User: The target is a putative quinol monooxygenase from Actinomycetes: MASISPAQPGKVIRFTAKPGRGDELFALCADASARSSAVDRSIISRSEDDPDTMWAMEWFISDEALAAQDADPSWDAVHEEIGALVTDYESVNVRAVYSHL

The starting design is an 82-residue minibinder: ESLLEFFERKAKELLKELKDPDLRAYVKFLASPAIDRARNAGSDEEIKEVIRRFAIYVFRYPGINPEDRKLLLRFFKELLNN

The predicted pose of the binder on its target:
């Protein structure tokens, strides 16, 4: 498994779905991640304490690839669909500094 | 204060004021990519176009209560009218 490159842009995201909607939220997020040409590596994990909460950790090919996806309005409907399932959300931008895969 | 900085600051204020927690989460989630697009925009006119598109999707939320609707309308008016 290839390592994540130093300084590679990433996002660490926590989603909480509306009660009982965790499977739907996970499926939408996984599908969006799989379809993204900007995402280089993605790990989506479910909280052991709350099956409706998940953590997504995504690293993008480059700042330019992420910016191009952000500029693409075809993602707005995907974001609307995901947002409709979410009752809590937090995201932080990160830079990779070390990986051991 | 640049338009981007104003957008970011006003979005933080809005998220503290919205009453419906599900609407707040919805707006917060949609704001993240909108702010990223605005950060990469090449002009204030491009930023305003990002904000207009963000507003379209925010107002598609079903059942926005009157108090939160007033807050949202004020928020977008302030951003788009300089």
């Amino acid at each position: 498994m290839a390592s994540i490159s130093p300084a590679q842009p990433g996002k660490v995201i926590r989603f909480t779905a509306k009660p009982g909607r965790g499977d739907e939220l996970f499926a939408l997020c996984a599908d969006a991640s799989a379809r993204s040409s900007a995402v280089d590596r993605s790990i989506i994990s479910r909280s052991e304490d709350d099956p409706d909460t998940m953590w997504a950790m995504e690293w993008f090919i480059s700042d330019e690839a992420l910016a191009a996806q952000d500029a693409d309005p075809s993602w707005d409907a995907v974001h609307e669909e995901i947002g409709a399932l979410v009752t809590d959300y937090e995201s932080v931008n990160v830079r990779a500094v070390y990986s051991h895969l | 204060e640049s338009l981007l900085e104003f957008f970011e600051r006003k979005a933080k204020e809005l998220l503290k004021e919205l009453k419906d927690p599900d609407l707040r989460a919805y707006v917060k989630f949609l704001a993240s990519p909108a702010i990223d697009r605005a950060r990469n925009a090449g002009s204030d006119e491009e930023i305003k176009e990002v904000i207009r598109r963000f507003a379209i999707y925010v107002f598609r939320y079903p059942g926005i209560n009157p108090e939160d609707r007033k807050l949202l309308l004020r928020f977008f008016k302030e951003l788009l009218n300089n």

Where do they meet?

Reply: The binder's second and third helices lie across an acidic stretch of the target, including D70, D76 and E80, and reach the strand carrying Y89. Between these, binder F29 rests against target F15, H79, I82, G83 and Y89. All structures and binding effects here are predictions from modelled interfaces, not measurements.

User: Does S32D+R37G in the binder improve complementarity at the interface?

Reply: Yes, predicted binding improves. In helix 2, S32 only grazes target Y89, whereas D32 rests against it and forms a hydrogen bond. G37 gives up arginine's salt bridge to target D76 and hydrogen bond to the D70 backbone, but binder P33 now meets target D70, and binder A25 meets target D88. Removing the long side chain may let the helix settle closer, though neither change is tested alone. This variant becomes the reference.

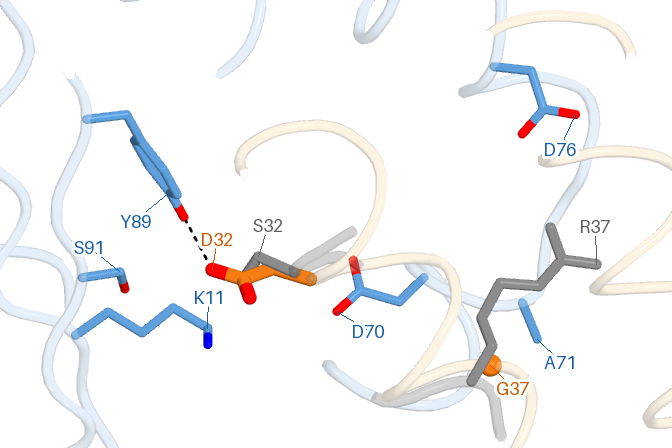
Binder S32D+R37G near target D70, D76 and Y89, with old side chains gray, new ones orange and target residues blue. Only one of the repeated predictions is pictured each time, with dashes for its possible hydrogen bonds; the text counts only contacts that most of the models share.

User: What does D36S+N40A do to affinity?

Reply: It raises predicted affinity. Binder D36 forms a salt bridge with target K11 but sits beside the like-charged D70. S36 hydrogen-bonds to that aspartate instead, while A40 loses most of asparagine's contact with target A67. Relief of charge repulsion is a plausible reason, and both changes carry into the new reference.

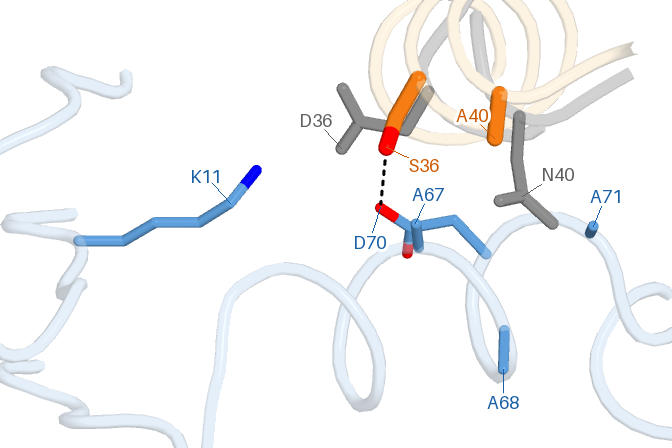
Binder D36S+N40A beside target K11, A67 and D70.

User: Is binding increased, decreased or unchanged with A25V+A40G?

Reply: Essentially unchanged, by prediction. V25 lies against target V86, T87 and D88 as alanine does, so its extra bulk finds no new partner. Binder position 40 still only brushes target A67, and binder Y26 slips off target E80 at no evident cost. The reference stays.

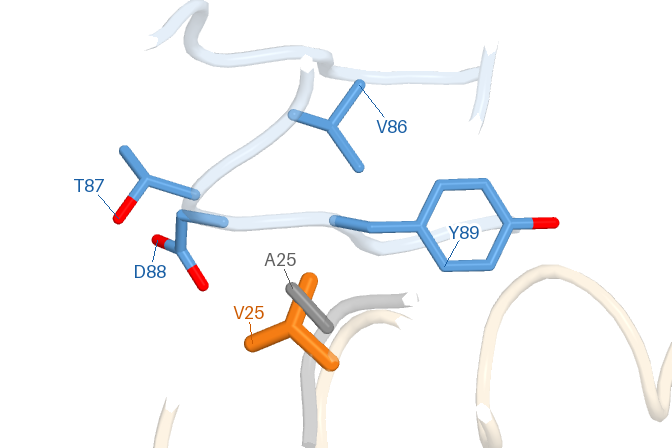
Binder A25V beside target V86, T87 and D88.

User: Would F29Y disrupt binding?

Reply: No, modelled binding looks undisturbed. Tyrosine keeps the ring's contacts with target F15, H79, I82, G83 and Y89 and adds a hydrogen bond to H79. That bond may only repay the cost of taking a hydroxyl out of water. The reference keeps F29.

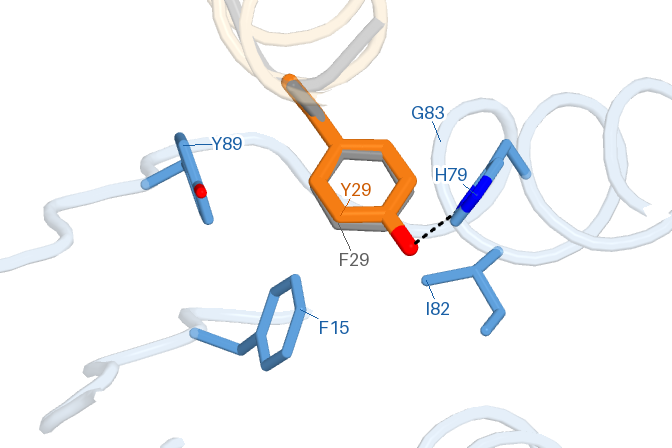
Binder F29Y among target F15, H79, I82, G83 and Y89.

User: Does Y26F+S36D make the association less stable?

Reply: Yes, it is predicted to be less stable. F26 preserves tyrosine's packing against target E80, G83 and A84. D36 regains the salt bridge to target K11, but trades serine's hydrogen bond to target D70 for a close approach of negative charges. That seems the likelier cause, although the lost tyrosine hydroxyl could contribute. Neither change is kept.

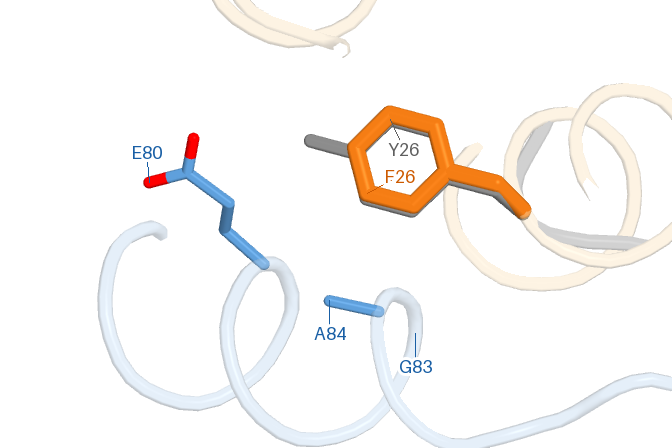
Binder Y26F beside target E80, G83 and A84.

User: Does the R53H+Y57K variant lose affinity?

Reply: Yes, the predicted loss is large. In helix 3, R53 forms a salt bridge with target D76 and hydrogen-bonds to the A71 backbone. The shorter histidine hydrogen-bonds to D76 but misses that backbone. K57 gains a salt bridge to target D76, yet binder Y26 and R60 stop packing against target E80. Charge pairing apparently cannot replace arginine's reach and tyrosine's broad ring together, and the reference stands.

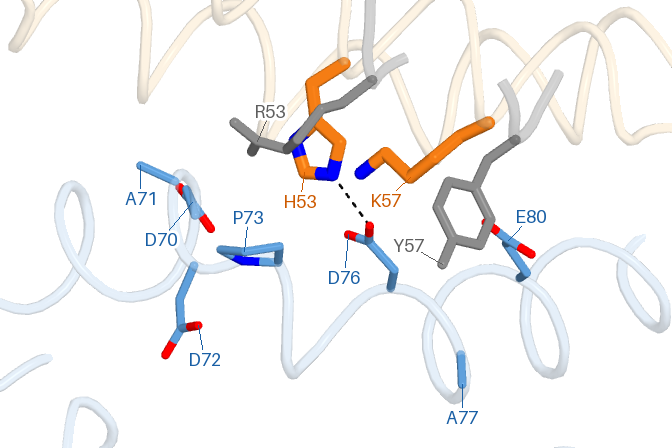
Binder R53H+Y57K near target A71, P73, D76 and E80.

User: Does A25L+R53S improve the fit to the target?

Reply: No, predicted binding worsens sharply. S53 hydrogen-bonds to target D76 but lacks arginine's salt bridge, backbone bond and contact with target P73. L25 touches the same residues as alanine, while binder K28 loses its packing and backbone hydrogen bond with target Y89. Leucine may push the helix off the strand, but losing arginine could also explain the drop. Both changes are left behind.

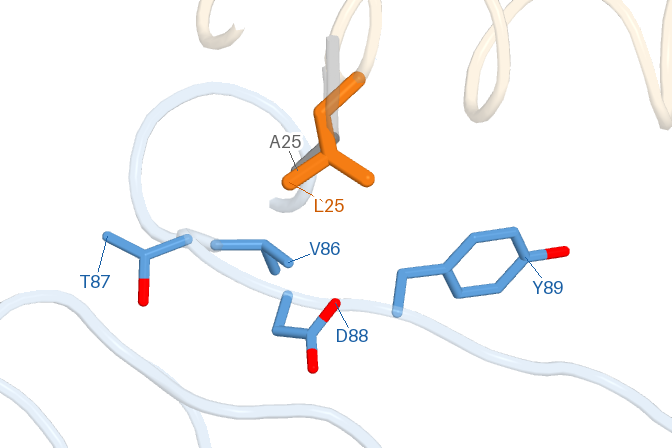
Binder A25L beside target V86, T87, D88 and Y89.

User: What does F29Y+L73E do to affinity?

Reply: Nothing meaningful; computed affinity holds steady. Y29 again keeps the aromatic packing and adds a hydrogen bond to target H79. Binder position 73, in helix 4, makes no lasting target contact as either leucine or glutamate. The reference is unchanged.

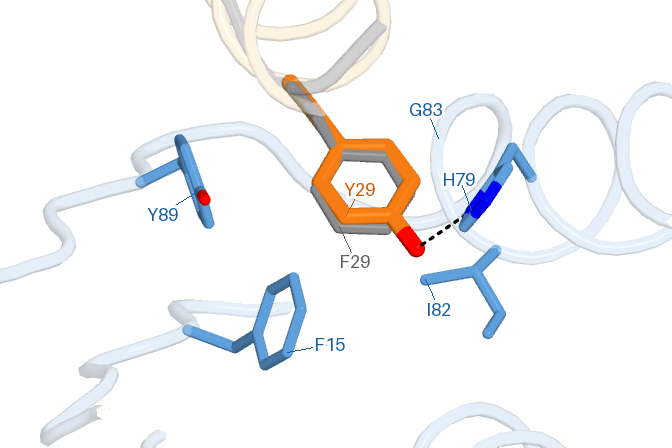
Binder F29Y with target F15, H79, I82 and Y89.

User: How would you classify the effect of D22L+Y57H on binding?

Reply: Greatly decreased, in the prediction. L22 cannot make aspartate's hydrogen bond to target T87 and loses contact with K18. H57 hydrogen-bonds to target D76 and E80, but binder Y26 and R60 no longer pack against E80. As with lysine, new polar contacts may be a poor exchange for tyrosine's surface, though D22L could share the blame. The reference stays.

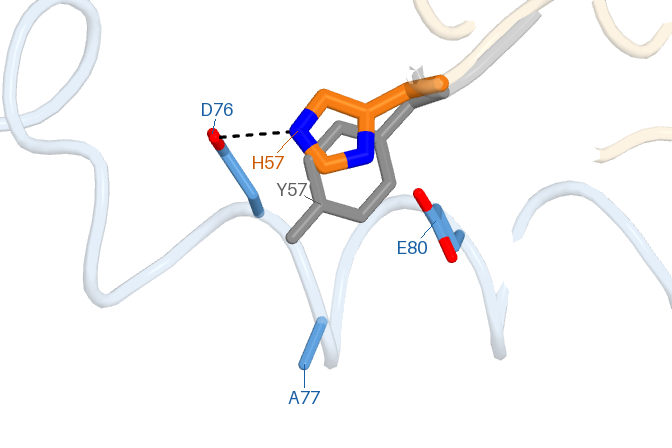
Binder Y57H beside target D76, A77 and E80.

User: Would D32S+S36D disrupt binding?

Reply: Yes, binding is expected to weaken. Both changes restore starting residues. S32 loses the hydrogen bond and most of the contact with target Y89, and D36 again puts negative charge beside target D70 despite pairing with K11. The acid seems better placed at binder position 32 than at 36, and the reference keeps it there.

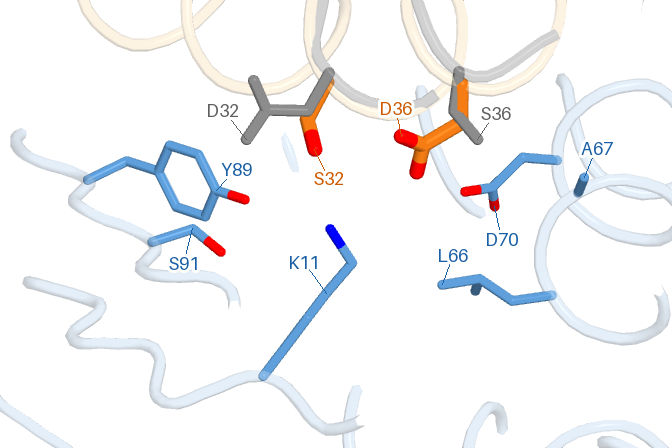
Binder D32S+S36D near target K11, D70 and Y89.

User: Does P33I make the association less stable?

Reply: No, the modelled association becomes more stable. Isoleucine lies against target D70 and H79, as proline does, and binder A40 now settles onto target A67. It may fill the space better, and it restores the backbone NH that proline lacks, which could steady helix 2. The gain belongs to this change alone, and it joins the reference.

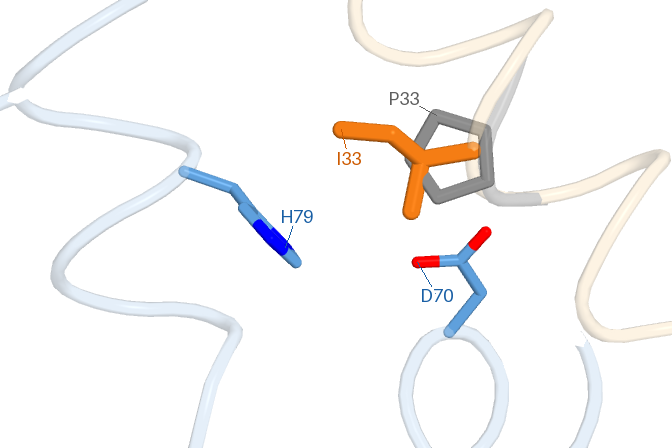
Binder P33I beside target D70 and H79.

User: Does the D22E+S36D variant lose affinity?

Reply: No, predicted affinity is preserved. E22 touches target T87 but loses the hydrogen bond to it and the contact with K18. D36 once more pairs with target K11 while sitting near D70. The contacts do not explain why this costs nothing, so any penalty for D36 seems to depend on context. The reference stands.

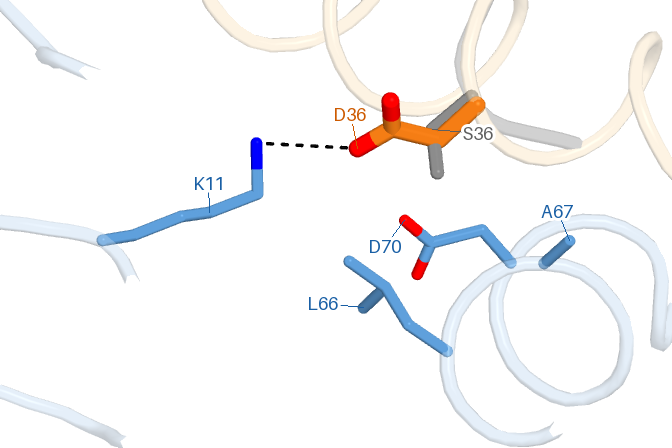
Binder S36D near target K11, L66, A67 and D70.

User: Does A25G+G37R improve complementarity?

Reply: No, computed binding is far worse. G25 loses most of alanine's contact with target T87 and D88. R37 gains a salt bridge to target D76 and hydrogen bonds to the D70 and D72 backbone, but binder I33 and S36 stop packing against target D70, and binder A40 leaves target A67. Arginine may prop the helix away, while glycine at 25 may loosen it. Neither is kept.

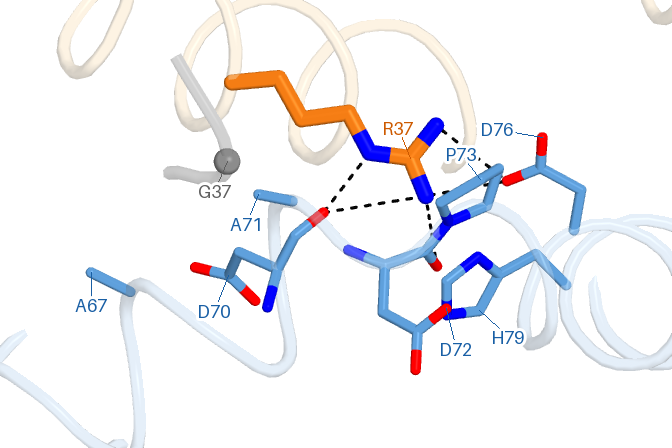
Binder G37R near target A67, D70, D72 and D76.

User: What does P21A+I33W do to affinity?

Reply: It lowers predicted affinity. Binder position 21 only skims target T87 either way. W33 adds contact with target D76 and hydrogen bonds to H79 and the D70 backbone, but binder Y26 and R60 lose their packing against target E80. The large ring may win its contacts at their expense, and the reference stays.

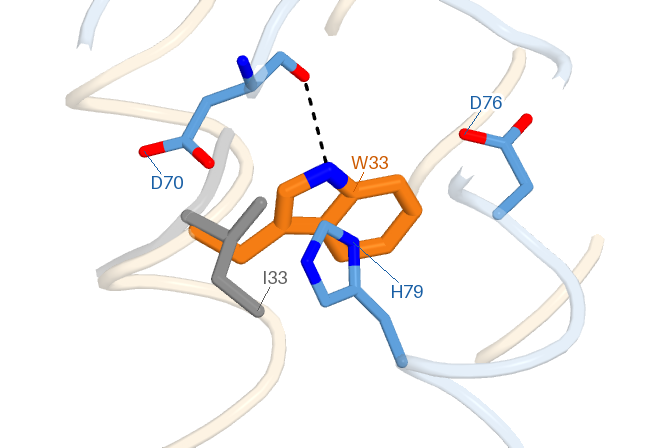
Binder I33W among target D70, D76 and H79.

User: Does D22S+I33H leave binding increased, decreased or unchanged?

Reply: About unchanged, as modelled. S22 gives up the hydrogen bond to target T87 and contact with K18. H33 keeps isoleucine's partners, target D70 and H79, and hydrogen-bonds to D70. Moderate size may matter more than hydrophobicity here, although the changes could offset each other. The reference keeps D22 and I33.

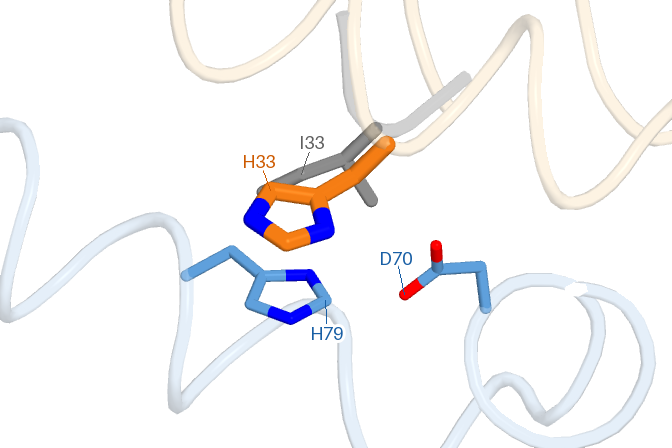
Binder I33H beside target D70 and H79.

User: Would F29V+L30Q disrupt binding?

Reply: Yes, predicted binding is badly disrupted. V29 still touches target G83 and Y89 but cannot reach F15, H79 or I82, and polar Q30 retains little of leucine's contact with H79. Binder Y26 and R60 also lose packing against target A84 and E80, respectively. Together the changes probably hollow out the interface's nonpolar center, and neither carries forward.

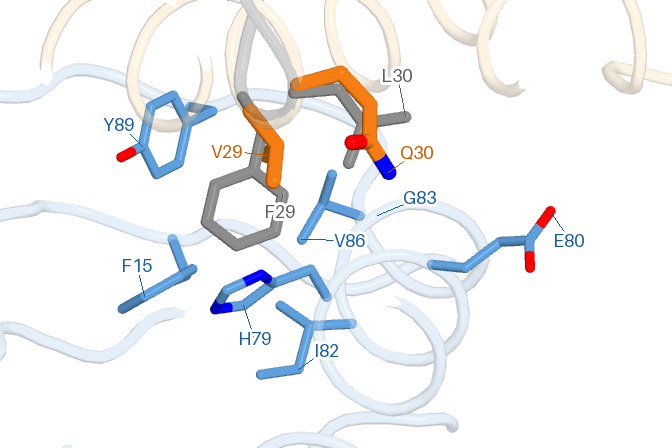
Binder F29V+L30Q among target F15, H79, I82, G83 and Y89.

User: Does Y26D make the association less stable?

Reply: Yes, it is predicted to be far less stable. Y26 lies across target E80, G83 and A84, where the small glycine and alanine leave room for a ring. The variant cannot be placed reliably on the target, so its contacts are unknown. Aspartate would plausibly lose that packing and repel target E80. The reference keeps Y26.

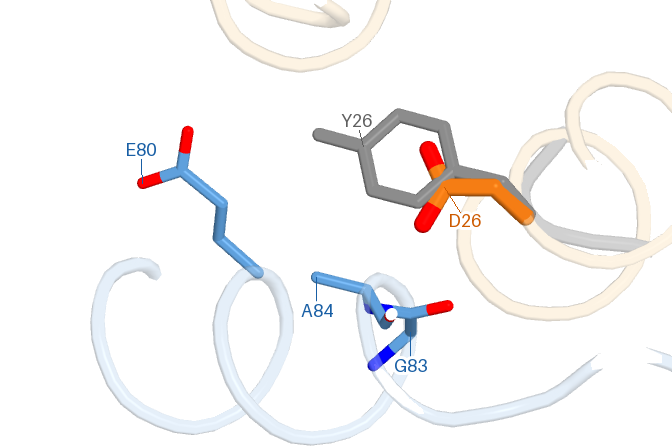
Binder Y26D, laid onto the reference's pose, beside target E80, G83 and A84.

User: Which design is best overall?

Reply: The one carrying S32D+P33I+D36S+R37G+N40A: ESLLEFFERKAKELLKELKDPDLRAYVKFLADIAISGARAAGSDEEIKEVIRRFAIYVFRYPGINPEDRKLLLRFFKELLNN

Its predicted binding is far better than the starting design's, and its interface is modelled with confidence.

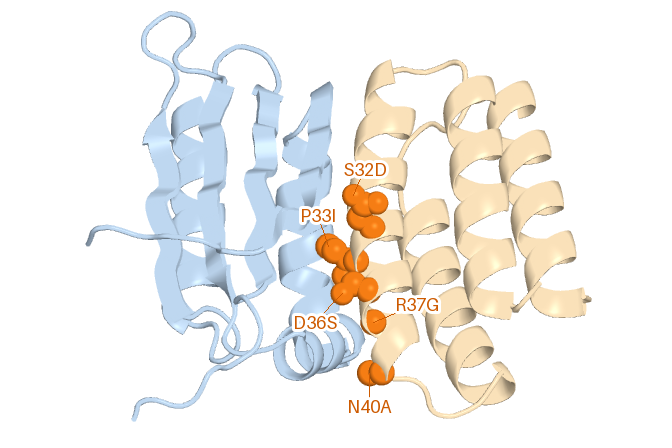
The final complex, with the target pale blue, the binder pale orange and side chains that differ from the start as orange spheres.

User: What does this target want from a binder?

Reply: The predictions favor an aromatic center on helix 2: tyrosine at 26 over target G83 and A84, and phenylalanine or tyrosine at 29, with L30 alongside against target H79. They favor keeping binder K28 and D32 hydrogen-bonded to target Y89. Facing target D70, they prefer a medium-sized residue such as isoleucine at 33, neutral serine at 36 and glycine at 37. On helix 3, they favor retaining R53, Y57 and R60 against target D76 and E80. Binder positions 22 and 40 look more tolerant, and 25 accepts alanine or valine.

They argue against shrinking the aromatics or R53, placing an acid at 26 or, less consistently, at 36, and adding bulk such as W33 or R37. Much of this rests on paired changes, but added hydrogen bonds and salt bridges repeatedly fail to improve predicted binding when the surrounding packing is lost.